The target is a bacterial protein containing a carrier domain, and the sequence here may cover just that domain.

Target sequence: MTEQEIFAVLRRHLLDVLPELDESRIQLDRSMKDLGANSIDRMDVVIGVQDELGVNVPTSAMKDVHDLRSLVVALQAHS

Starting binder, a 92-residue minibinder: MSEFEEEEEEESEEERKERIAELKEQIKNGELSAEEALEGIEELESEAESDSEIVAVLDIAMFFRKLHKKNYPDINDPKEKEALEEIFSYLF

In silico complex, binder last:
Amino acid sequence: MTEQEIFAVLRRHLLDVLPELDESRIQLDRSMKDLGANSIDRMDVVIGVQDELGVNVPTSAMKDVHDLRSLVVALQAHS
Amino acid sequence: MSEFEEEEEEESEEERKERIAELKEQIKNGELSAEEALEGIEELESEAESDSEIVAVLDIAMFFRKLHKKNYPDINDPKEKEALEEIFSYLF
């Protein structure tokens, strides 16, 4: 899958978990913390995206994730 | 006196790894209530001494959350929510 396709999935899950989130704020240089996601929200987004994409990112690789771009890259690398 | 002798309280890294593996199996097999699973995860998190142990605890927490969310899609218990928030604060 392309990064654009993965980002589209990620955007949808962010809106599902944070229904009041302004879609225009969802940019690749933002973190989920910046968007108002608490730690459970962030985990739920990641679990939902991994489940939909059929990928499993090792937890050790998740420690390098700090914004939406790095999350998309991690998901693509383990797809 | 000081803990420079470290002989009374030290659990080996191998012993912690074995406890981590046991907890994951118990959760996978449905042997624990949500409260029991969270208590085990919190205990291992508090005892973790290295980044690799923290990662292993987070891996179990992610596994637990995936299973719990499937069976209980809405976390209403404030105690469970607070425990998960603390554990997952180590992630992005």

The site is mostly helical. It includes the target's nonpolar Ile40, Met43, Val46, Ile47 and Met62, polar Ser39, Thr59 and Ser60, and charged Arg42, Asp44 and Lys63. Every structure and effect that follows comes from computer prediction, not measurement. Each mutant is compared with the parent, the best design so far, and all swaps are in the binder.

Should we expect Asp59Asn, in helix 3, to boost binding? The starting design has no reliable placement on the target, so Asp59 has no known partner. No, expect a decline. The mutant, one negative charge lighter, has no reliable placement either, so contacts cannot explain the drop.

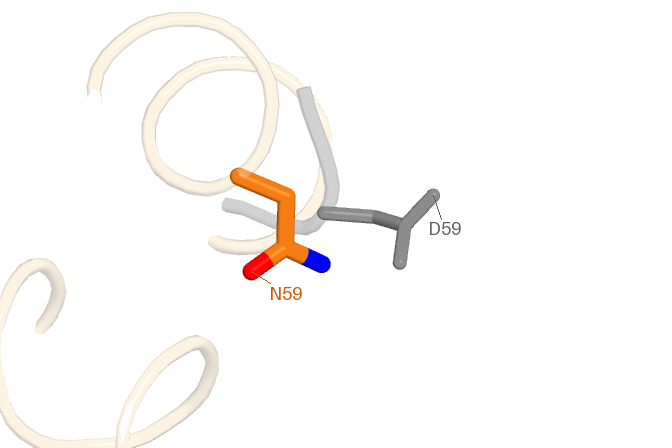
Asp59Asn with the old binder laid onto the new pose, the old side chain gray and the new orange; target residues, blue in these close-ups, are too distant to be drawn. These views use one predicted model apiece and draw its polar contacts as dashes; the discussion ignores those that don't recur across predictions.

How does Lys66Ile compare with the parent? Lys66, also in helix 3, likewise has no assignable contacts. The mutant probably underperforms. Its pose remains uncertain, and the cost of trading a flexible, charged side chain for a branched, nonpolar one goes unexplained.

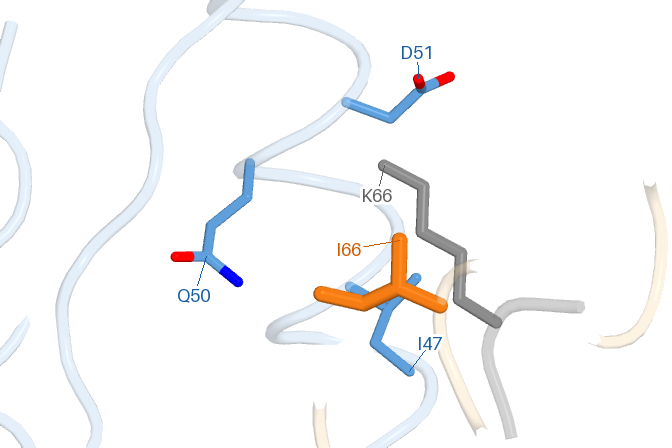
Lys66Ile, with the target's Ile47, Gln50 and Asp51.

Does Asp59Ser strengthen, weaken or preserve binding? Again we begin from an aspartate with no established partner. It weakens binding, by this estimate. No dependable pose emerges. Serine and asparagine both remove the charge, but we have no interface to show whether that matters.

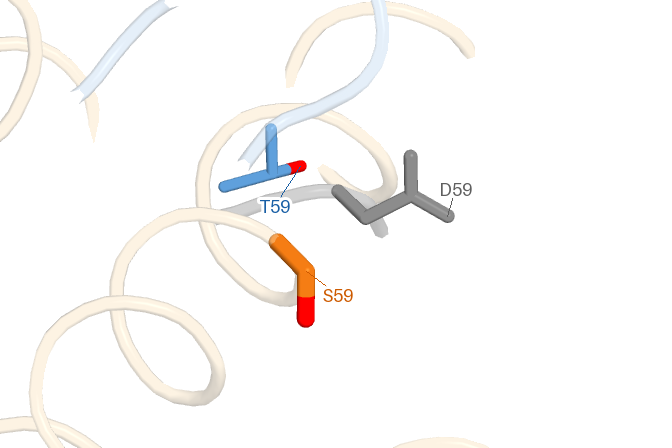
Asp59Ser, with the target's Thr59.

What is the expected outcome of Arg65Tyr? Arg65 lies in helix 3 of the same unplaced parent. Probably improved binding. A credible pose appears, with Tyr65 lying against the target's Met43, Asp44 and Ile47 and hydrogen bonding to Asp44. Tyrosine plausibly suits this mixed patch because its ring covers nonpolar surface while its hydroxyl can meet the acid. This mutant becomes the parent.

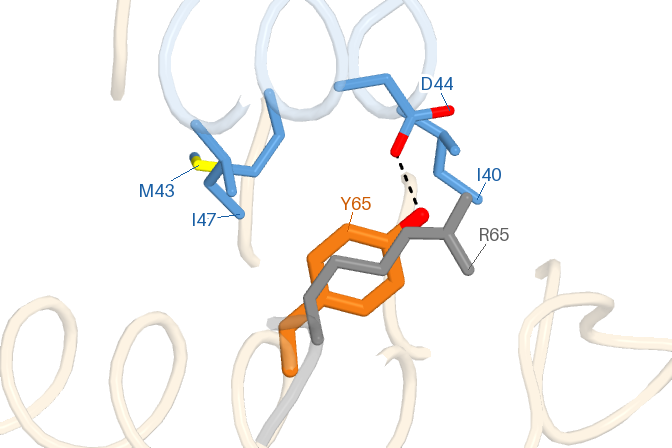
Arg65Tyr, with the target's Ile40, Met43, Asp44 and Ile47.

Would you keep or toss Val55Ala? Val55, in helix 3, rests against the target's Thr59, Ser60 and Lys63. Toss it; predicted binding worsens. Alanine only grazes Thr59 and Ser60, and is probably too small to fill this spot. Elsewhere, binder Phe88 reaches target Ile40, binder Leu91 reaches target Met43, and a backbone hydrogen bond to target Arg42 shifts from Leu91 to Phe92, evidently without making up the loss.

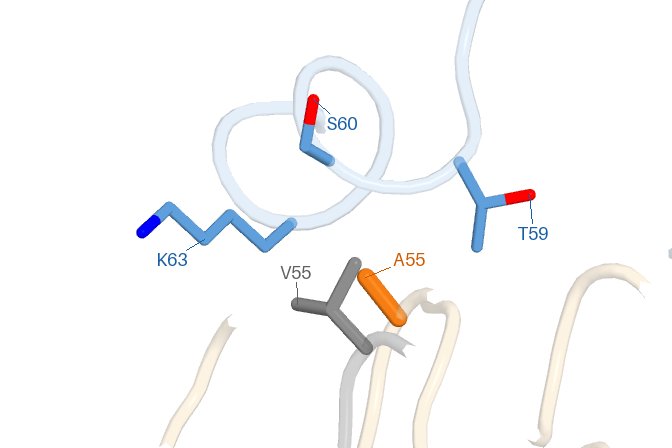
Val55Ala, with the target's Thr59, Ser60 and Lys63.

Should we expect a boost from Lys69Arg, Glu85Asp and Phe92Tyr together? Lys69, in helix 3, forms a salt bridge with the target's Asp44. Glu85, in helix 4, touches target Ile40 and hydrogen bonds through its backbone to Ser39. The terminal Phe92 nestles among the target's Met32, Arg42, Met43, Val46, Met62 and Val65. No, a decline is likely. The pose becomes unreliable. A hydroxyl may be unwelcome in the largely nonpolar surroundings of Phe92, but we cannot separate the three swaps.

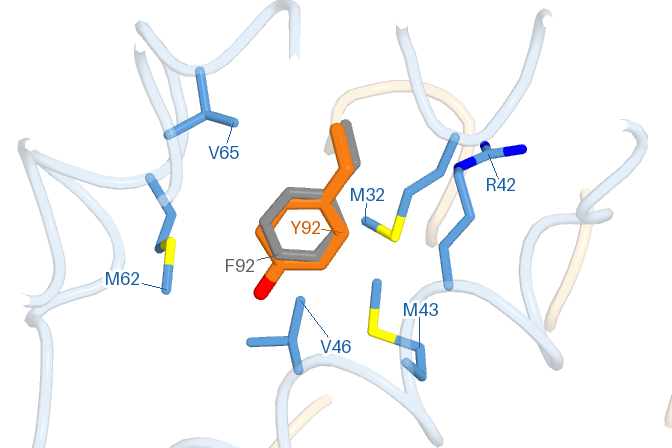
Phe92Tyr, with the target's Met32, Arg42, Met43, Val46, Met62 and Val65.

How does Leu84Arg measure up? Leu84, in helix 4, leans on the target's Ile40. This mutant probably falls short of the parent. It has no convincing placement, perhaps because a charged group makes a poor replacement for leucine against a hydrocarbon side chain.

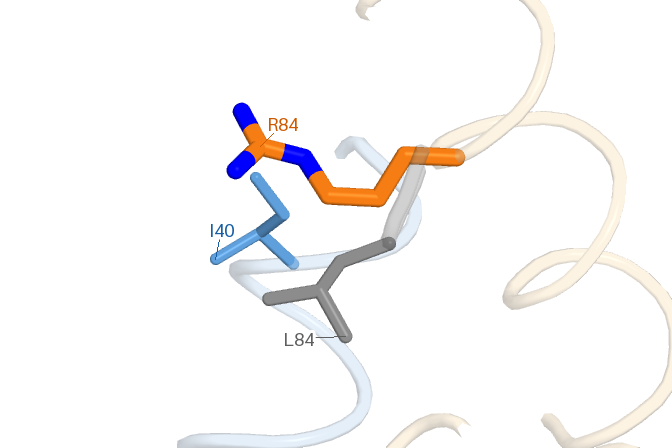
Leu84Arg, with the target's Ile40.

What is your best estimate for Phe88Asp? The ring of Phe88, in helix 4, lies against the target's Ser39 and Met43. Binding weakens greatly, by this estimate. The model can no longer place the binder with confidence. Aspartate gives up the broad ring and brings charge toward a methionine, and either could be costly.

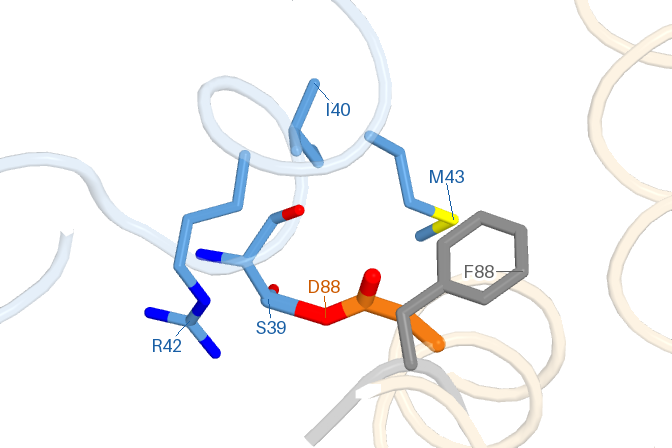
Phe88Asp, with the target's Ser39, Ile40, Arg42 and Met43.

And what outcome do you expect from Phe88Ile, which replaces that same ring beside target Ser39 and Met43 with a nonpolar side chain? Probably much diminished binding. Again no trustworthy pose survives. Since isoleucine and aspartate both fare badly, charge cannot be the whole story; the position seems to need phenylalanine's size or flat shape.

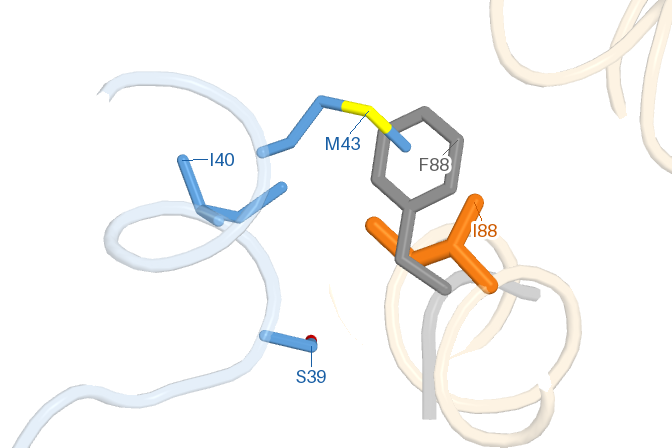
Phe88Ile, with the target's Ser39, Ile40 and Met43.

Do we keep or toss Glu85Lys, Phe88Met and Phe92Tyr as a set? Glu85 contacts the target's Ser39 and Ile40, Phe88 its Ser39 and Met43, and Phe92 the patch around its Val46 and Met62. Toss; predicted binding worsens sharply. The placement turns uncertain. Losing the ring at 88 is a reasonable suspect, given the single swaps there, though the other changes may contribute.

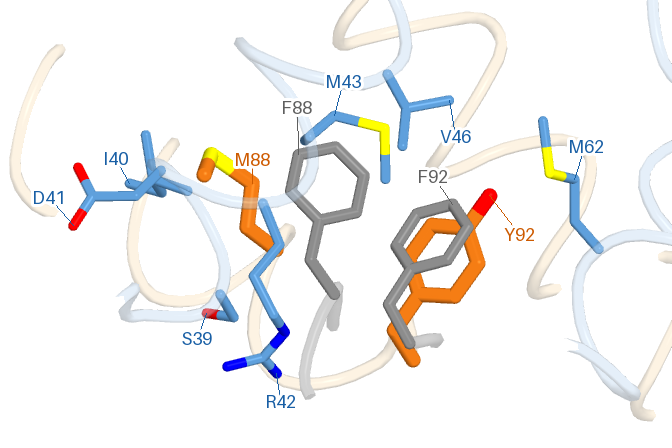
Phe92Tyr and Phe88Met, with the mutant laid onto the earlier pose beside target residues including Ser39, Ile40, Arg42, Met43, Val46 and Met62.

Should Glu85Lys alone boost binding? It reverses the charge of a residue that touches target Ile40 and bonds through its backbone to Ser39. No, expect essentially no change. Lysine preserves both interactions, presumably because neither depends on the charged tip. That points toward the swaps at 88 and 92 as the trouble in the previous mutant. The parent retains Glu85.

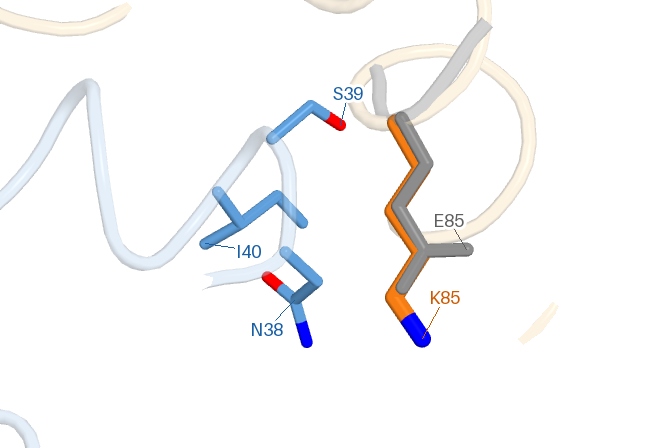
Glu85Lys, with the target's Asn38, Ser39 and Ile40.

How does Val55Tyr compare with the parent? Recall that Val55 sits against the target's Thr59, Ser60 and Lys63. The mutant probably outperforms it by a wide margin. Tyr55 keeps those neighbors and adds a hydrogen bond from its backbone to Thr59. Binder Asp59 now touches target Thr59 and bonds to its backbone, and binder Met62 reaches target Ile47, although Leu91 loses its backbone bond to target Arg42. With alanine worse and tyrosine far better, a larger side chain here seems to help seat helix 3. This is the new parent.

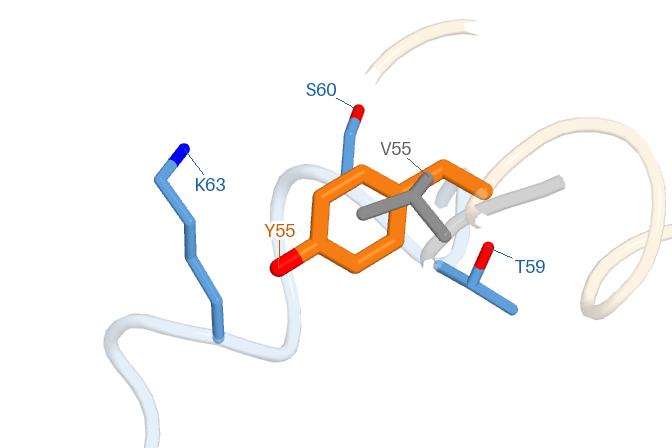
Val55Tyr, with the target's Thr59, Ser60 and Lys63.

Does Lys66Arg strengthen, weaken or preserve binding? In this parent, Lys66 lies against the target's Ile47. It roughly preserves binding, by this estimate. Arginine holds on to Ile47 and adds a salt bridge to the target's Asp51. A bridge near solvent may earn little, since both charges give up favorable contact with water. Lys66 stays.

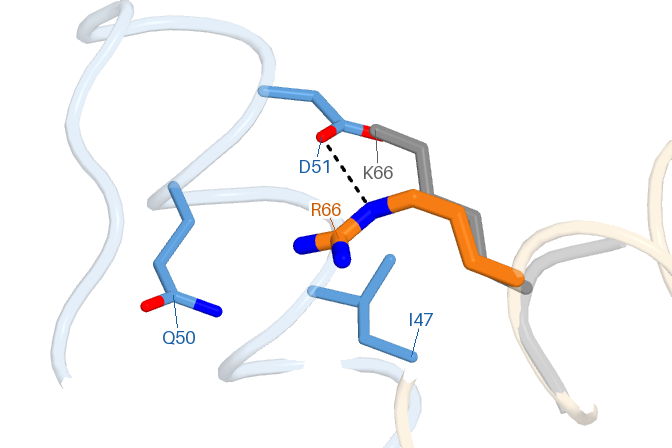
Lys66Arg, with the target's Ile47, Gln50 and Asp51.

What should we expect from Tyr65Ile, Lys66Tyr and Glu85His combined? Tyr65 covers the target's Met43, Asp44 and Ile47 and hydrogen bonds to Asp44, while Lys66 touches its Ile47 and Glu85 its Ile40. Probably greatly diminished binding. No credible pose remains. Removing the tyrosine that first gave us a pose is a plausible cause, but this mutant does not isolate it.

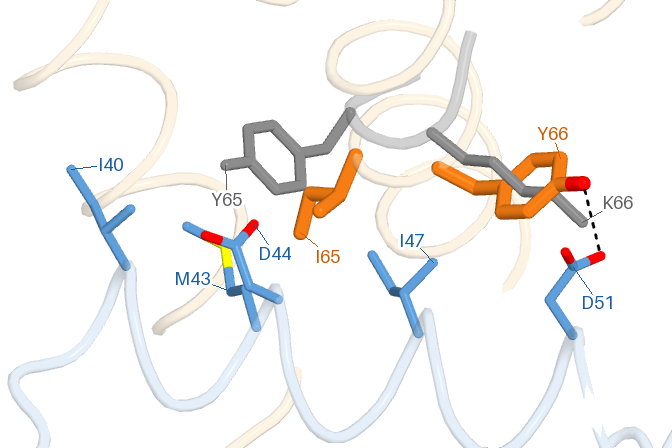
Tyr65Ile and Lys66Tyr, with the target's Ile40, Met43, Asp44, Ile47 and Asp51.

Would you keep or toss Met62Val, Lys81Glu and Leu91Ile? The binder's Met62, in helix 3, contacts target Met43 and Ile47. In helix 4, Lys81 just brushes target Ile40 and Leu91 touches target Thr59. Keep them; predicted binding improves. Val62 retains only Met43, and Glu81 still skims Ile40, but Ile91 now meets the target's Met43, Thr59 and Met62. The binder's loop residue Ile75 also settles on Ile40. The branched side chains may fit more snugly around Met43, though no single swap can claim the gain. All three pass into the parent.

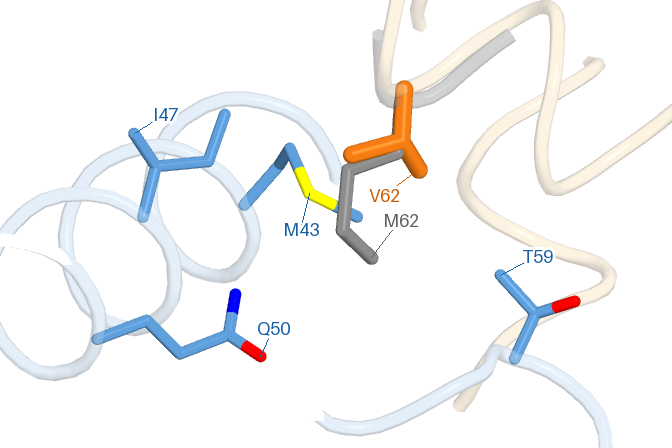
Met62Val, with the target's Met43, Ile47, Gln50 and Thr59.

Should we expect Phe92Leu to help? Phe92 now touches the target's Met32, Arg42, Met43, Val46 and Met62, with a bond from its backbone to Arg42. Yes, a boost in binding is likely. Leucine loses Met32 but keeps the rest, including the hydrogen bond. The contacts alone do not explain the gain; perhaps a smaller nonpolar side chain sits here more comfortably. Leu92 is carried forward.

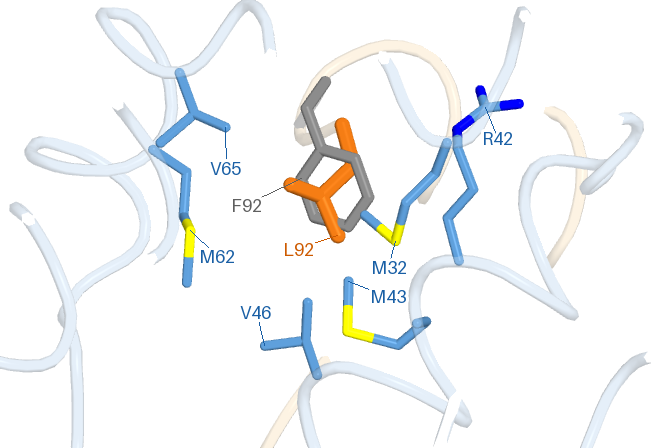
Phe92Leu, with the target's Met32, Arg42, Met43, Val46, Met62 and Val65.

How do Lys69Arg, Pro73Lys and Glu85Gln together compare with the parent? Lys69 pairs with target Asp44, Pro73 sits in a loop without lasting target contact, and Glu85 meets target Ser39 and Ile40. The mutant probably underperforms. Arg69 keeps the salt bridge and adds target Ile47, Gln85 keeps glutamate's interactions, and Lys73 has no stable partner. However, binder Ile75 leaves Ile40. Losing proline may loosen that loop, but the blame cannot be assigned to one swap.

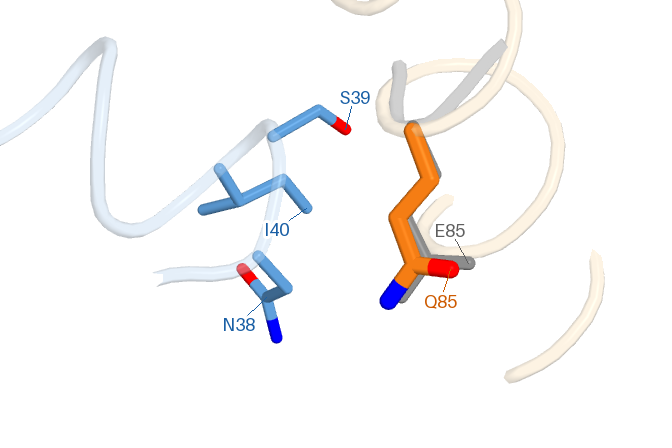
Glu85Gln, with the target's Asn38, Ser39 and Ile40.

Does Asp59Gln strengthen, weaken or preserve binding? The binder's Asp59 lies against the target's Thr59 and hydrogen bonds to both its side chain and its backbone. Binding weakens greatly, by this estimate. The pose is no longer dependable. A short carboxylate probably fits the threonine in a way that a longer, neutral amide cannot. Asparagine and serine also lack that carboxylate and lost ground, although they were tried before there was a reliable pose.

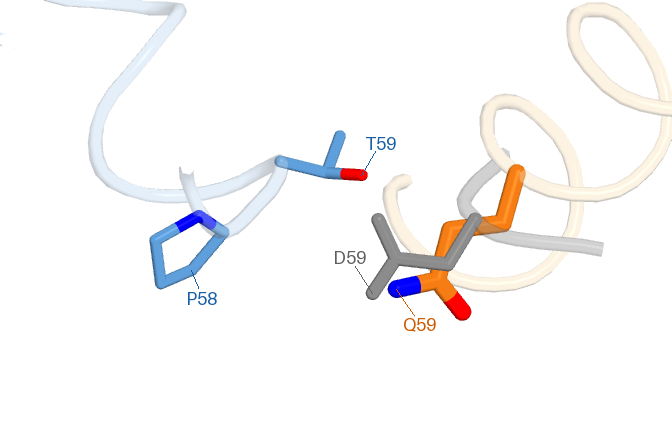
Asp59Gln, with the target's Pro58 and Thr59.

The best design is therefore the Phe92Leu mutant, which also carries Val55Tyr, Met62Val, Arg65Tyr, Lys81Glu and Leu91Ile. It has a confidently modelled interface and is predicted to bind far better than the start.

Final sequence: MSEFEEEEEEESEEERKERIAELKEQIKNGELSAEEALEGIEELESEAESDSEIYAVLDIAVFFYKLHKKNYPDINDPKEEEALEEIFSYIL

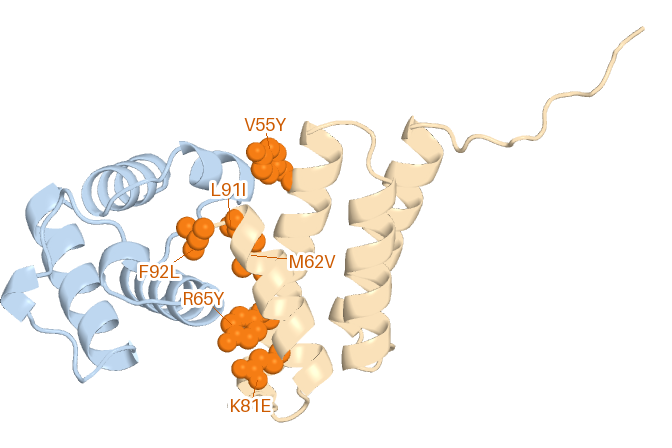
The whole final complex, with the target pale blue, the binder pale orange and the side chains that differ from the start as orange spheres.

So what does this target want from a binder? The predictions favor nonpolar cover over its Ile40, Met43 and Ile47, with well-placed polar contacts alongside. On binder helix 3, they favor tyrosine at 55 and aspartate at 59 to engage target Thr59, which Leu58 also touches, and tyrosine at 65 to span Met43, Asp44 and Ile47. Lys69 supplies a salt bridge to Asp44, and Val62 lies on Met43.

Toward the binder's far end, they favor leucine at 84 against target Ile40, joined by Ile75, and phenylalanine at 88 over Ser39, Ile40 and Met43. Medium-sized nonpolar residues suit the tip, with Leu92 beside the target's Val46 and Met62, and Ile91, supported only as part of a group, next to it. Position 66 accepts lysine or arginine, and 85 glutamate or lysine.

The predictions argue against shrinking 55, neutralizing 59, putting arginine at 84 or giving up the ring at 88. More tentatively, they discourage isoleucine at 66, losing Tyr65 or Pro73, and placing arginine at 69 or tyrosine at 92.